# Design review: a minibinder against a streptococcal YokE-like PH domain

The target was the YokE-like PH domain-containing protein from Streptococcus.

Target sequence: MFLKLEEVHDFLKENSLYDDHTHVIWATIRTGGTSNAYFILAFTLDNLVVLDITAMGKIAGIGRIYPAEEILSAELKKKLLFGYQFCFETAEGIHKLHVNKGILGTKWHAEEFQALLNTTAYSYFRFSKE

Starting binder sequence: QEELTPTRLIRILRALYRRNIKKKAKPEHREAFERFLQQLEQAEGQGSEALAEIMRRFYQEHGDHYNKNVILLFARLLRRVERTVEQERRRRQ

Computed backbone of the complex, before any changes:
């Protein structure tokens, strides 16, 4: 079952983490060898929210909330081969996740990713094409 | 969401200095922030209210010296500390 954008929005609203400028994208972290851990990154005016995602593609819960004032920098870098690396820095260190431009079977991801690249709504970072 | 303790607040502000001020600000503004950090460190054991006062004074006296993104982050952090202080006051009543 594919995760719908409405399901992500409803979850964020239930947790008071949604606003009118919210955008969400899929991201991954390599966990070893050929394995990846999957997350949703939710960008809001006040927070960057990391949602944990199960192997079945469902929201497992809130993994971490980063208040905007704790994000010292955020940057999206195009990788040499495919996709992007999203990096952000907090007092605890640098956090890196991989973001693909499109996700097969999840049309809303590409649309949200493009919207994220074009927005200046978030005080803690902005994305731009090079 | 982690609690904003005095120790964590100082860690965040040191990281803000290192990441966004140390290499980018004019020397006098860099030095002012360094003195501010020293004041915070000396007051760490006095609690959130003491730190909030030091931050509030610095914001009033030096806020215009730093770029917009730095000051917005600082102001949001100060408001968060002030809410912590107000919550502590209510518990004592």
């Amino acid at each position: 079952m594919f995760l719908k954008l409405e399901e992500v929005h409803d979850f964020l609203k239930e947790n008071s983490l949604y606003d009118d400028h919210t955008h969400v994208i899929w991201a991954t972290i390599r966990t070893g060898g050929t394995s990846n851990a999957y997350f949703i990154l939710a960008f809001t005016l006040d927070n960057l929210v990391v949602l944990d995602i199960t192997a079945m593609g469902k929201i497992a819960g809130i993994g971490r909330i980063y208040p905007a004032e704790e994000i010292l920098s955020a940057e999206l870098k195009k990788k040499l081969l495919f996709g992007y690396q999203f990096c952000f820095e907090t007092a605890e260190g640098i956090h890196k996740l991989h973001v693909n431009k499109g996700i097969l079977g999840t049309k809303w991801h590409a649309e949200e990713f493009q919207a994220l690249l074009n927005t200046t709504a978030y005080s803690y970072f902005r994305f731009s094409k090079e | 969401q982690e609690e904003l303790t005095p120790t964590r607040l100082i860690r965040i502000l040191r990281a803000l200095y290192r990441r966004n001020i140390k290499k980018k600000a004019k020397p006098e503004h860099r030095e002012a922030f360094e003195r501010f950090l020293q004041q915070l460190e000396q007051a760490e054991g006095q609690g959130s209210e003491a730190l909030a006062e030091i931050m509030r004074r610095f914001y009033q006296e030096h806020g215009d010296h730093y770029n917009k993104n730095v000051i917005l982050l600082f102001a949001r952090l100060l408001r968060r500390v002030e809410r912590t202080v107000e919550q502590e006051r209510r518990r004592r009543q």

Every structure described here, and every gain, loss or lack of change in binding, was computed rather than measured.

## Design 1: L16P, R19M, L77F

The prediction for L16P, R19M and L77F gave their effect on binding as unfavorable relative to the starting binder, the initial baseline. In the binder's helix 1, Leu16 and Arg19 had rested against target Leu72, and Arg19 had also hydrogen-bonded to target Ser73 and formed a salt bridge with target Glu89. In helix 4, Leu77 had lain against target Glu69.

The variant could not be placed reliably on the target, so its contacts were unknown. Proline tends to break a helix and methionine cannot form a salt bridge, making either a plausible cause. The edits were dropped.

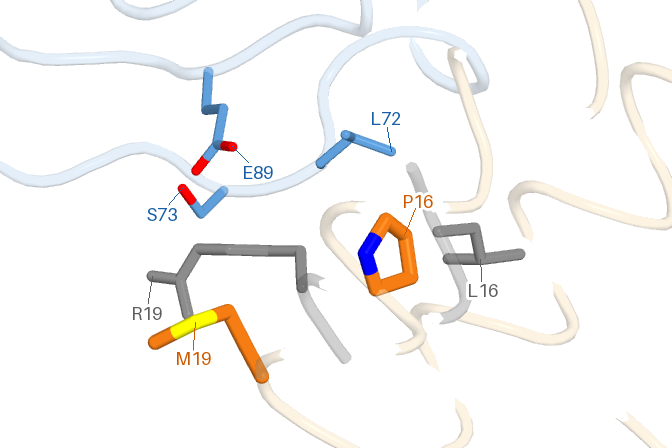
R19M and L16P overlaid on the baseline pose, with old side chains in gray, new ones in orange, and target Leu72, Ser73 and Glu89 in blue. The close-ups each come from a single predicted structure, whose polar contacts are dashed; the discussion ignores those that don't recur across predictions.

## Design 2: N20Q, L77Y, R80K

For predicted binding to the target, N20Q, L77Y and R80K together were harmful. Binder Asn20 had hydrogen-bonded to the backbone of target Leu72, Leu77 had touched target Glu69, and Arg80 had paired with target Glu69 and Glu70. No dependable binding geometry emerged after the edits. Lysine keeps the charge but lacks arginine's broad guanidinium group, which may matter for spanning neighboring carboxylates, although R80K was not tested alone. The baseline stood.

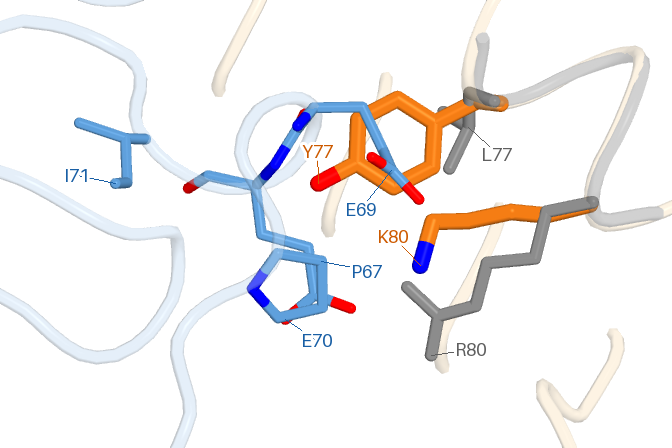
R80K and L77Y superimposed on the baseline pose, near target Pro67, Glu69, Glu70 and Ile71.

## Design 3: A15W, N69S, R80A

Once the binder acquired A15W, N69S and R80A, the modelled complex was less stable. Binder Ala15 had sat against target Ala91, a close fit of small side chains that probably left little room for tryptophan. Alanine at position 80 removed the charge facing target Glu69 and Glu70, while binder Asn69 had no lasting contact to lose. The variant's placement was uncertain, and none of its edits was kept.

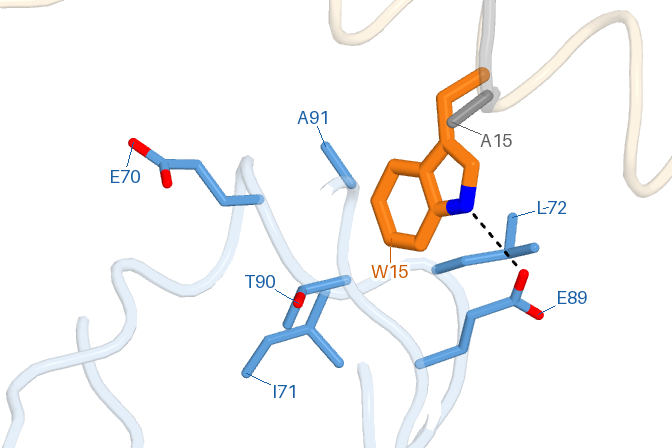
A15W among target residues including Glu70, Leu72, Glu89 and Ala91.

## Design 4: R8V, R19N, L73V

With R8V, R19N and L73V, the binder was expected to bind less tightly. Its Arg8 had formed salt bridges with target Glu70 and Glu92, despite lying near the like charge of target Arg64. Binder Arg19 had paired with target Glu89, and Leu73 had leaned on target Glu69. The variant yielded no trustworthy pose. Removing positive charge opposite an acidic surface was a likely cost, though the smaller Val73 could also have contributed. The baseline was unchanged.

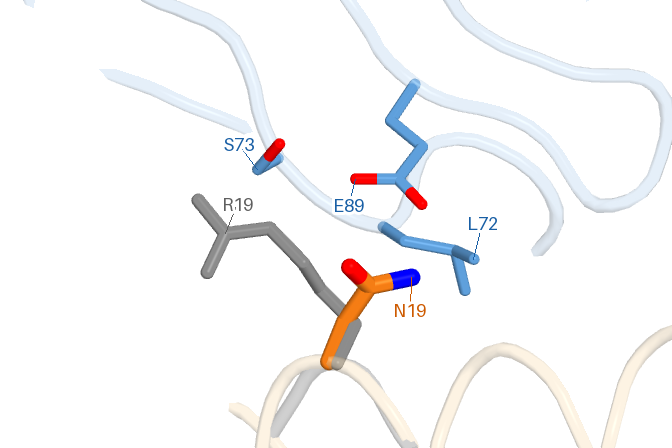
R19N overlaid on the baseline pose beside target Leu72, Ser73 and Glu89.

## Design 5: R76H

Applied to the baseline, R76H was predicted to disfavor binding. Binder Arg76, in helix 4, had made salt bridges with target Asp46 and Glu69 and had packed along the latter. Histidine is shorter and mostly uncharged at neutral pH, so it presumably could not replace those interactions, although the complex was too uncertain to show this. As a lone edit, it tied the loss to position 76, and arginine was retained.

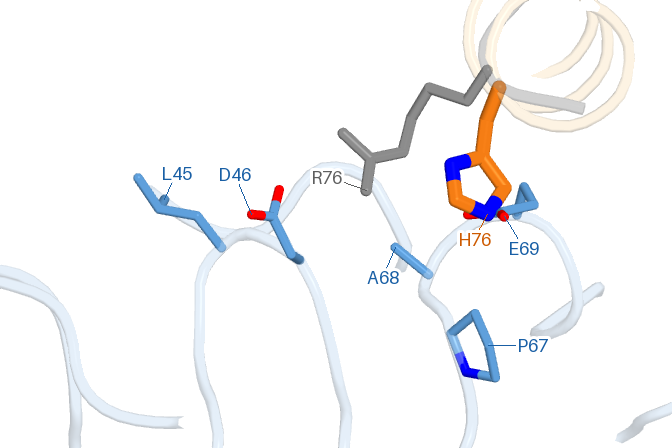
R76H set on the baseline pose, with target Leu45, Asp46, Ala68 and Glu69 nearby.

## Design 6: R8K, R19K, N20H

The computed effect of R8K, R19K and N20H on binding was favorable. All three lay in the binder's helix 1. Lys8 kept the salt bridge with target Glu70, lost the one with target Glu92 and no longer sat close to target Arg64. Lys19 still packed and paired with target Glu89 but gave up target Leu72 and Ser73. His20 preserved the hydrogen bond to the backbone of target Leu72, while the unedited Leu16 lost touch with that residue.

The edits thus conserved the positive charges and the backbone hydrogen bond. Less repulsion from target Arg64 may have helped, but the contacts, mostly retained or lost, did not clearly explain the gain, and no single edit could be credited. This design became the baseline.

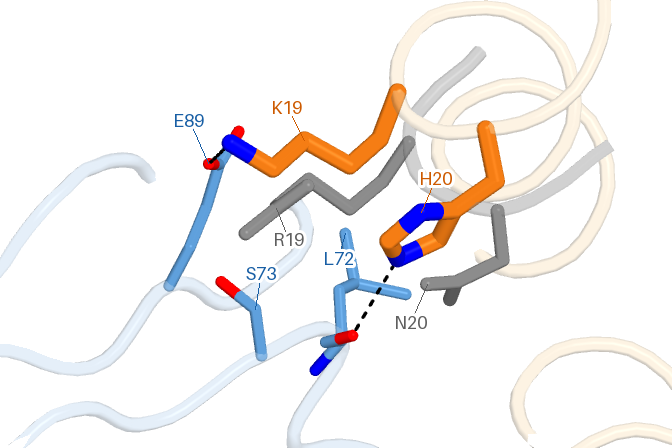
R19K and N20H beside target Leu72, Ser73 and Glu89.

## Design 7: Q1W, H20M, R76L

For modelled binding, Q1W, H20M and R76L were very harmful. Binder Gln1, in the terminal loop, had only grazed target Asn47, Ile65 and Pro67. The other positions had more to lose: methionine was a poor substitute for His20 in hydrogen bonding to the backbone of target Leu72, and leucine could not reproduce the salt bridges from Arg76 to target Asp46 and Glu69. Those losses may explain why no clear binding mode was found. Design 6 remained the baseline.

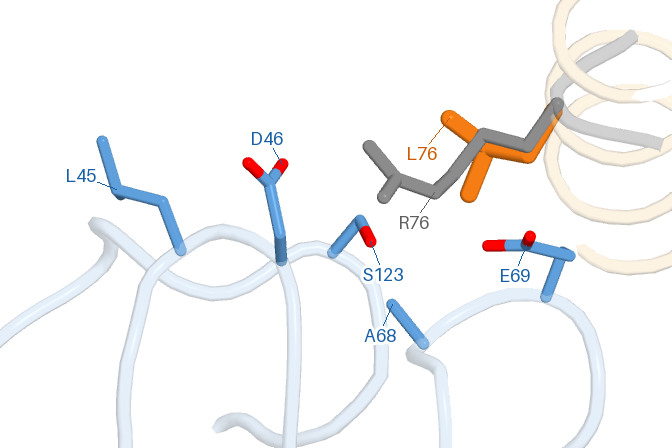
R76L superimposed on the baseline pose near target Asp46, Ala68, Glu69 and Ser123.

## Design 8: I12R

When the binder took on I12R, the predicted complex became far less stable. Binder Ile12, in helix 1, had packed against target Glu70. An arginine near a glutamate might look attractive, but the variant had no well-defined position on the target. Isoleucine probably supplied a snug fit against the glutamate's hydrocarbon portion, and that glutamate already had charged partners in binder Lys8 and Arg80. Ile12 stayed.

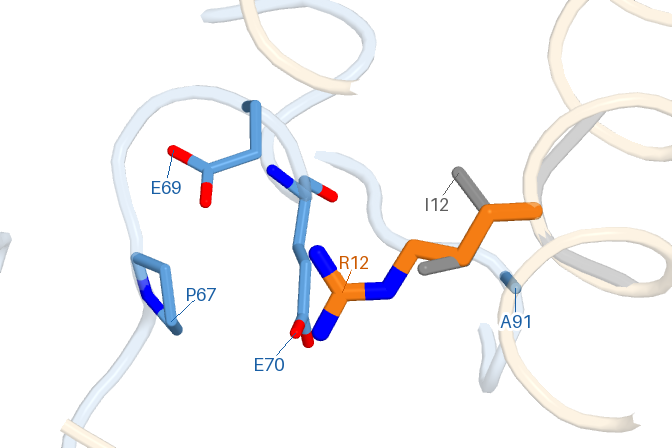
I12R overlaid on the baseline pose among target Pro67, Glu69, Glu70 and Ala91.

## Design 9: L73M, L77F, R80E

Carrying L73M, L77F and R80E, the binder was expected to bind much less tightly. Its Leu73, Leu77 and Arg80 had all contacted target Glu69 from successive turns of helix 4, with Leu73 also reaching target Leu72. R80E put a negative charge where arginine had paired with target Glu69 and Glu70, making repulsion the simplest inference. Without a credible pose, the part played by the hydrophobic replacements stayed unclear. All three edits were discarded.

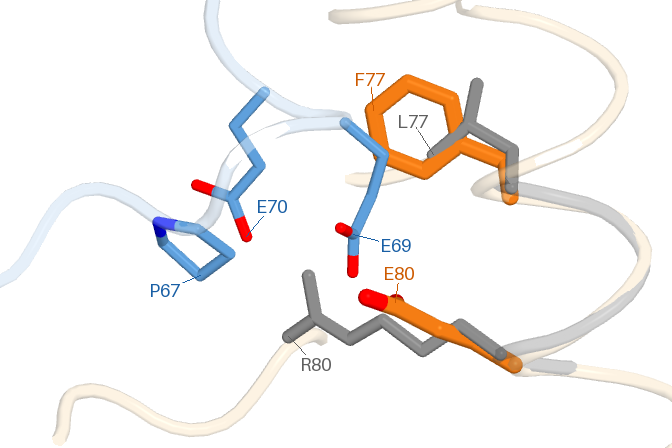
R80E and L77F placed on the baseline pose by target Pro67, Glu69 and Glu70.

## Design 10: Q1F, I12L, R76M

Introduced into the baseline, Q1F, I12L and R76M strongly disfavored predicted binding. Methionine kept much of the length of binder Arg76 but none of its attraction to target Asp46 and Glu69. Leucine altered the branching of the side chain that had met target Glu70, and phenylalanine replaced a glutamine with only glancing contacts. The new interface could not be resolved. The result agreed with a need for Arg76 without isolating it, and the baseline held.

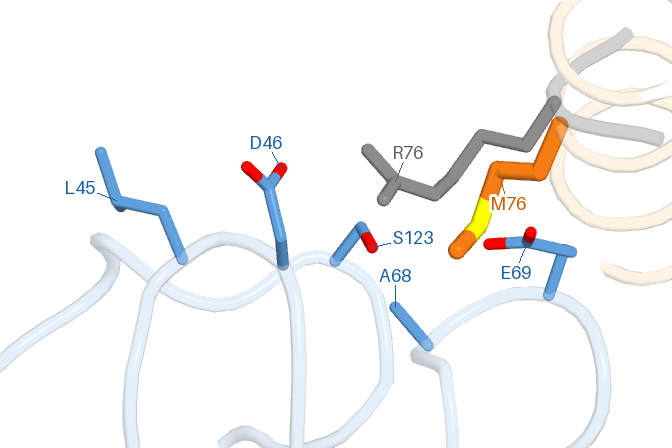
R76M overlaid on the baseline pose next to target Leu45, Asp46, Ala68 and Glu69.

## Design 11: Q1I, L73Y, R80K

The prediction for Q1I, L73Y and R80K put their effect on binding as strongly unfavorable. Tyrosine may have been too bulky for the spot binder Leu73 had occupied against target Glu69 and Leu72. Lysine, as in design 2, may have spanned target Glu69 and Glu70 less well than Arg80, whereas binder Gln1 had little contact to lose. No reliable structure was available to separate these possibilities, and the edits were left behind.

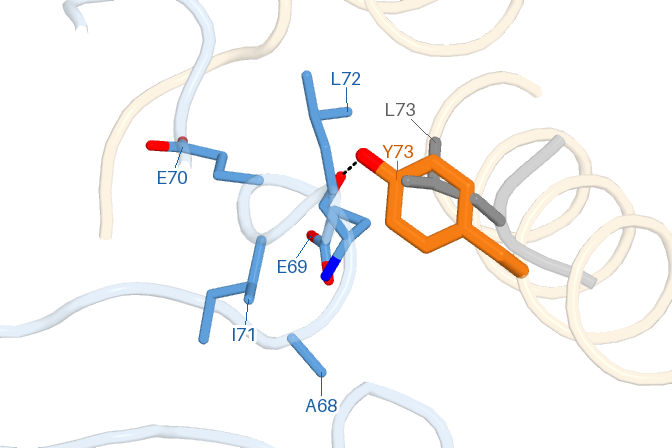
L73Y alongside the target stretch from Ala68 to Leu72.

## Design 12: A15L, K19S, L77K

For computed binding to the target, A15L, K19S and L77K were severely detrimental. Leucine added bulk where binder Ala15 had met target Ala91, serine gave up the salt bridge from Lys19 to target Glu89, and lysine replaced the nonpolar Leu77 beside target Glu69. Any of these could have contributed, and the variant's orientation on the target was undetermined. Design 6 continued as the baseline.

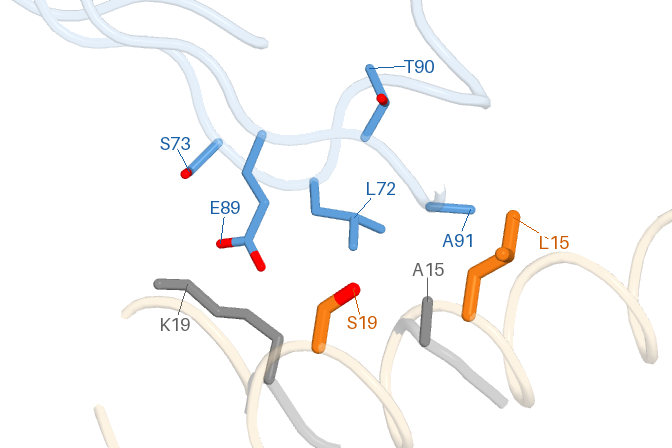
K19S and A15L with target Leu72, Ser73, Glu89, Thr90 and Ala91.

## Design 13: R11L, I12N, R76S

After the binder acquired R11L, I12N and R76S, the modelled complex was much less stable. Binder Arg11 had merely brushed target Ala91 and Glu92. Asparagine, however, made the contact from position 12 to target Glu70 polar, and serine at position 76 lacked the reach and charge to pair with target Asp46 and Glu69. No convincing pose resulted. Positions 12 and 76 had each been sensitive to a lone edit, so little could be concluded about R11L. Nothing was carried forward.

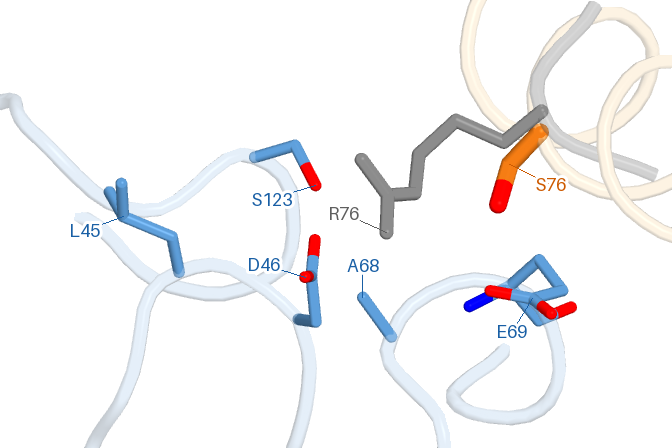
R76S laid over the baseline pose near target Asp46, Ala68, Glu69 and Ser123.

## Design 14: R76Y

With R76Y alone, the binder was expected to hold the target far less tightly. Tyrosine is large and can donate a hydrogen bond, but it lacks the positive charge that binder Arg76 had offered target Asp46 and Glu69. Its own contacts could not be established. Together with the histidine, leucine, methionine and serine variants, this suggested that neither bulk nor polarity could stand in for that charge. Arg76 was kept.

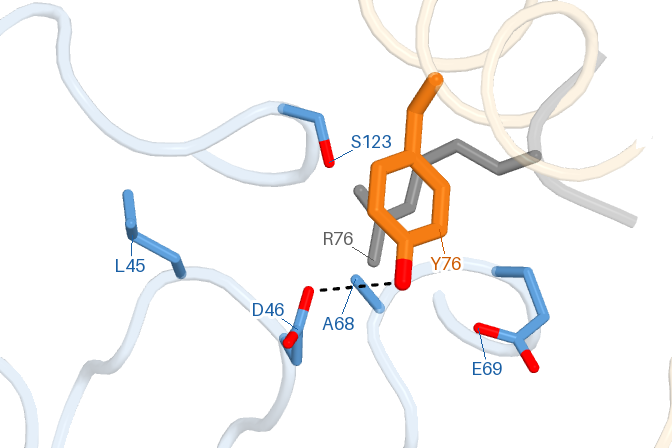
R76Y beside target Leu45, Asp46, Ala68, Glu69 and Ser123.

## Design 15: R80W

Applied to the baseline, R80W sharply disfavored binding in the prediction. Binder Arg80 had lain along target Glu69 and formed salt bridges with it and target Glu70. Tryptophan offered a rigid, neutral ring to this acidic patch, and the binder found no settled placement. Lost charge pairing was the likely cause, possibly compounded by bulk. This edit showed that position 80 mattered in its own right, and it was not adopted.

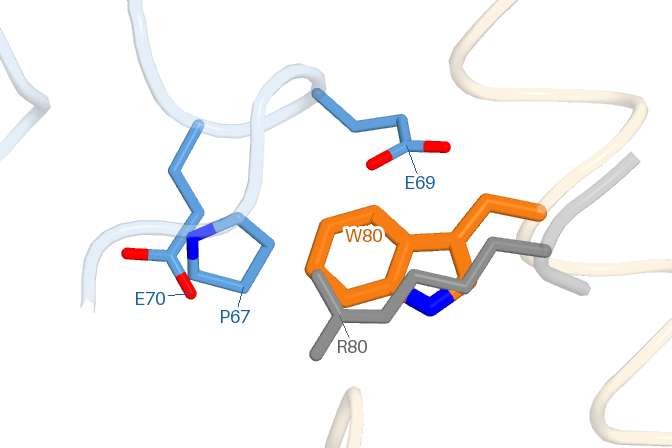
R80W next to target Pro67, Glu69 and Glu70.

## Design 16: R11Q

The computed effect of R11Q on binding was strongly favorable. In the binder's helix 1, Arg11 had only skimmed target Ala91 and Glu92, whereas Gln11 settled against Ala91. Other contacts along the helix shifted too: Lys8 switched its salt bridge from target Glu70 to Glu92, Leu16 regained target Leu72, and His20 picked up a contact with target Phe127.

The gain belonged to this one edit, although its mechanism remained an inference. A shorter, neutral side chain may have let the helix seat better, while easing repulsion with binder Lys8 one turn away. This design became the baseline.

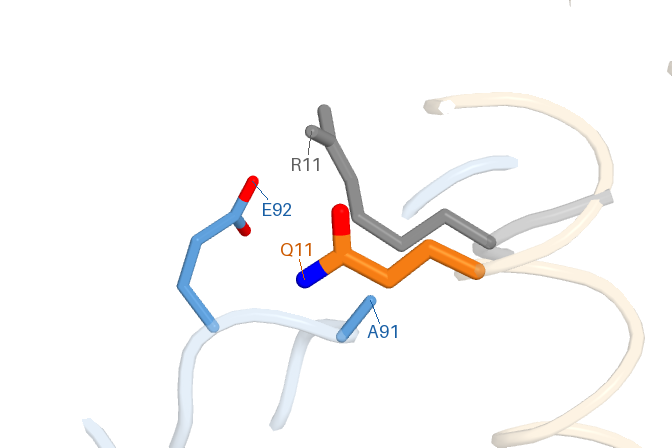
R11Q with target Ala91 and Glu92.

## Design 17: N69K, L72V, L73I

For predicted binding, N69K, L72V and L73I in helix 4 were beneficial. Binder Asn69 had rested on target Phe127, while Lys69 only lightly touched target Ile71, Leu72, Ser123 and Tyr124. The binder's own Leu72 had made no persistent contact, and Val72 just reached target Ser123. Binder Ile73 kept its predecessor's contact with target Glu69 and exchanged target Phe127 for target Leu72. Binder His20 also left Phe127.

Hydrophobic packing of Ile73 against target Leu72 was a plausible source of the gain, but the edits were not tested separately. All three passed into the new baseline.

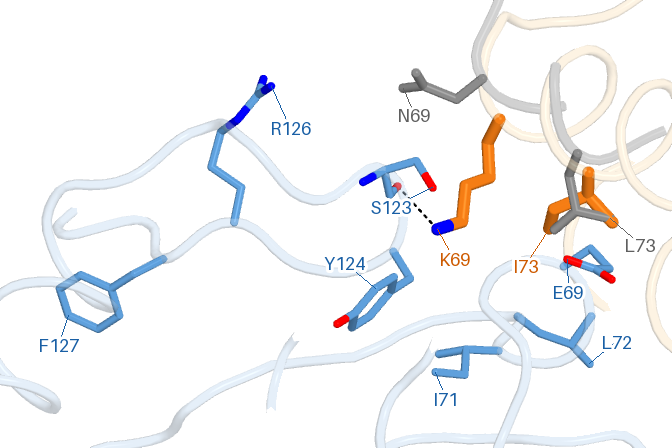
L73I and N69K among target residues including Glu69, Leu72, Ser123, Tyr124 and Phe127.

## Design 18: T7A, Q39E, F74Y

When the binder received T7A, Q39E and F74Y, the modelled complex was about as stable as before. These binder positions lay in helices 1, 2 and 4, respectively, and none engaged the target consistently before or after editing, which probably accounted for the neutral result. Design 17 remained the baseline.

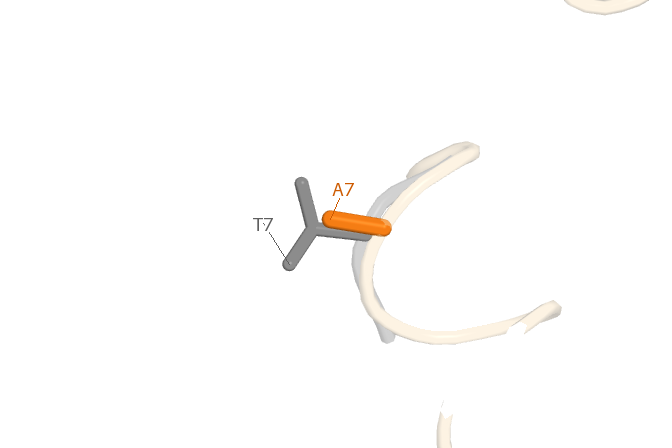
T7A, with no target residue near enough to be drawn.

## Design 19: K68P

With K68P, the binder was expected to bind about as tightly as the baseline. Neither lysine nor proline at this position in the binder's helix 4 held a contact with the target. Proline often disturbs helices, and the contacts did not explain why it was tolerated here. The edit was not retained.

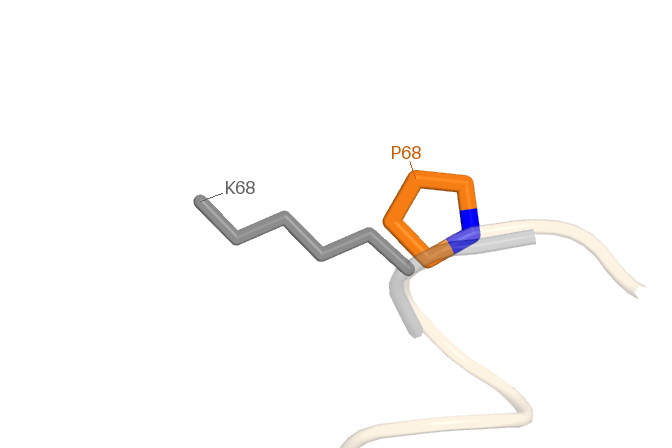
K68P, with no target residue close enough to appear.

## The best design and what the target wants

Design 17 was the best overall, with far better predicted binding than the starting binder and a confidently modelled interface. It carried R8K, R11Q, R19K, N20H, N69K, L72V and L73I.

Final binder sequence: QEELTPTKLIQILRALYRKHIKKKAKPEHREAFERFLQQLEQAEGQGSEALAEIMRRFYQEHGDHYNKKVIVIFARLLRRVERTVEQERRRRQ

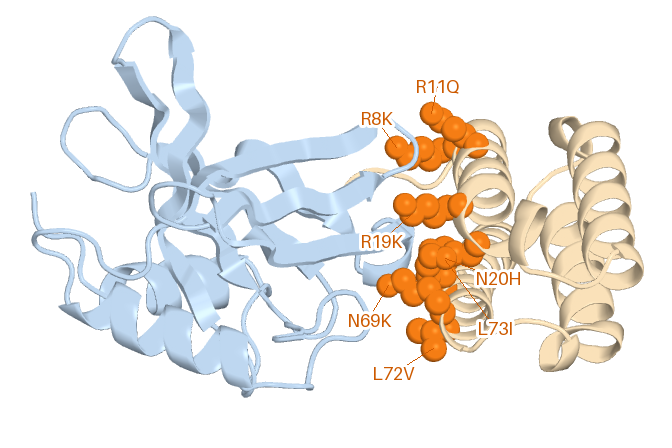
The whole final complex, with the target in pale blue, the binder in pale orange and side chains that differ from the start as orange spheres.

The predictions favored a binder that met the target's acidic residues with well-placed positive charges from helices 1 and 4. The clearest cases were binder Arg76, facing target Asp46 and Glu69, and binder Arg80, facing target Glu69 and Glu70. Every design that replaced either fared worse, including those with lysine at position 80, although these carried other edits. In helix 1, lysine served at positions 8 and 19, pairing with target Glu92 and Glu89, even though Lys8 ended up near target Arg64.

Between those charges, the predictions favored compact side chains on the binder: neutral Gln11 and small Ala15 against target Ala91, Ile12 against target Glu70, Leu16 and Ile73 against target Leu72, and Ile73 and Leu77 along target Glu69. Position 20 suited a side chain able to hydrogen-bond to the backbone of target Leu72, as asparagine and histidine did.

Single edits argued against giving up Arg76 or Arg80, and against arginine at positions 11 and 12, so positive charge was not welcome everywhere on this acidic surface. Combined edits argued more tentatively against bulk at binder position 15, proline at 16, neutral residues at 8 and 19, aromatic rings at 73 and 77, and a negative charge at 80.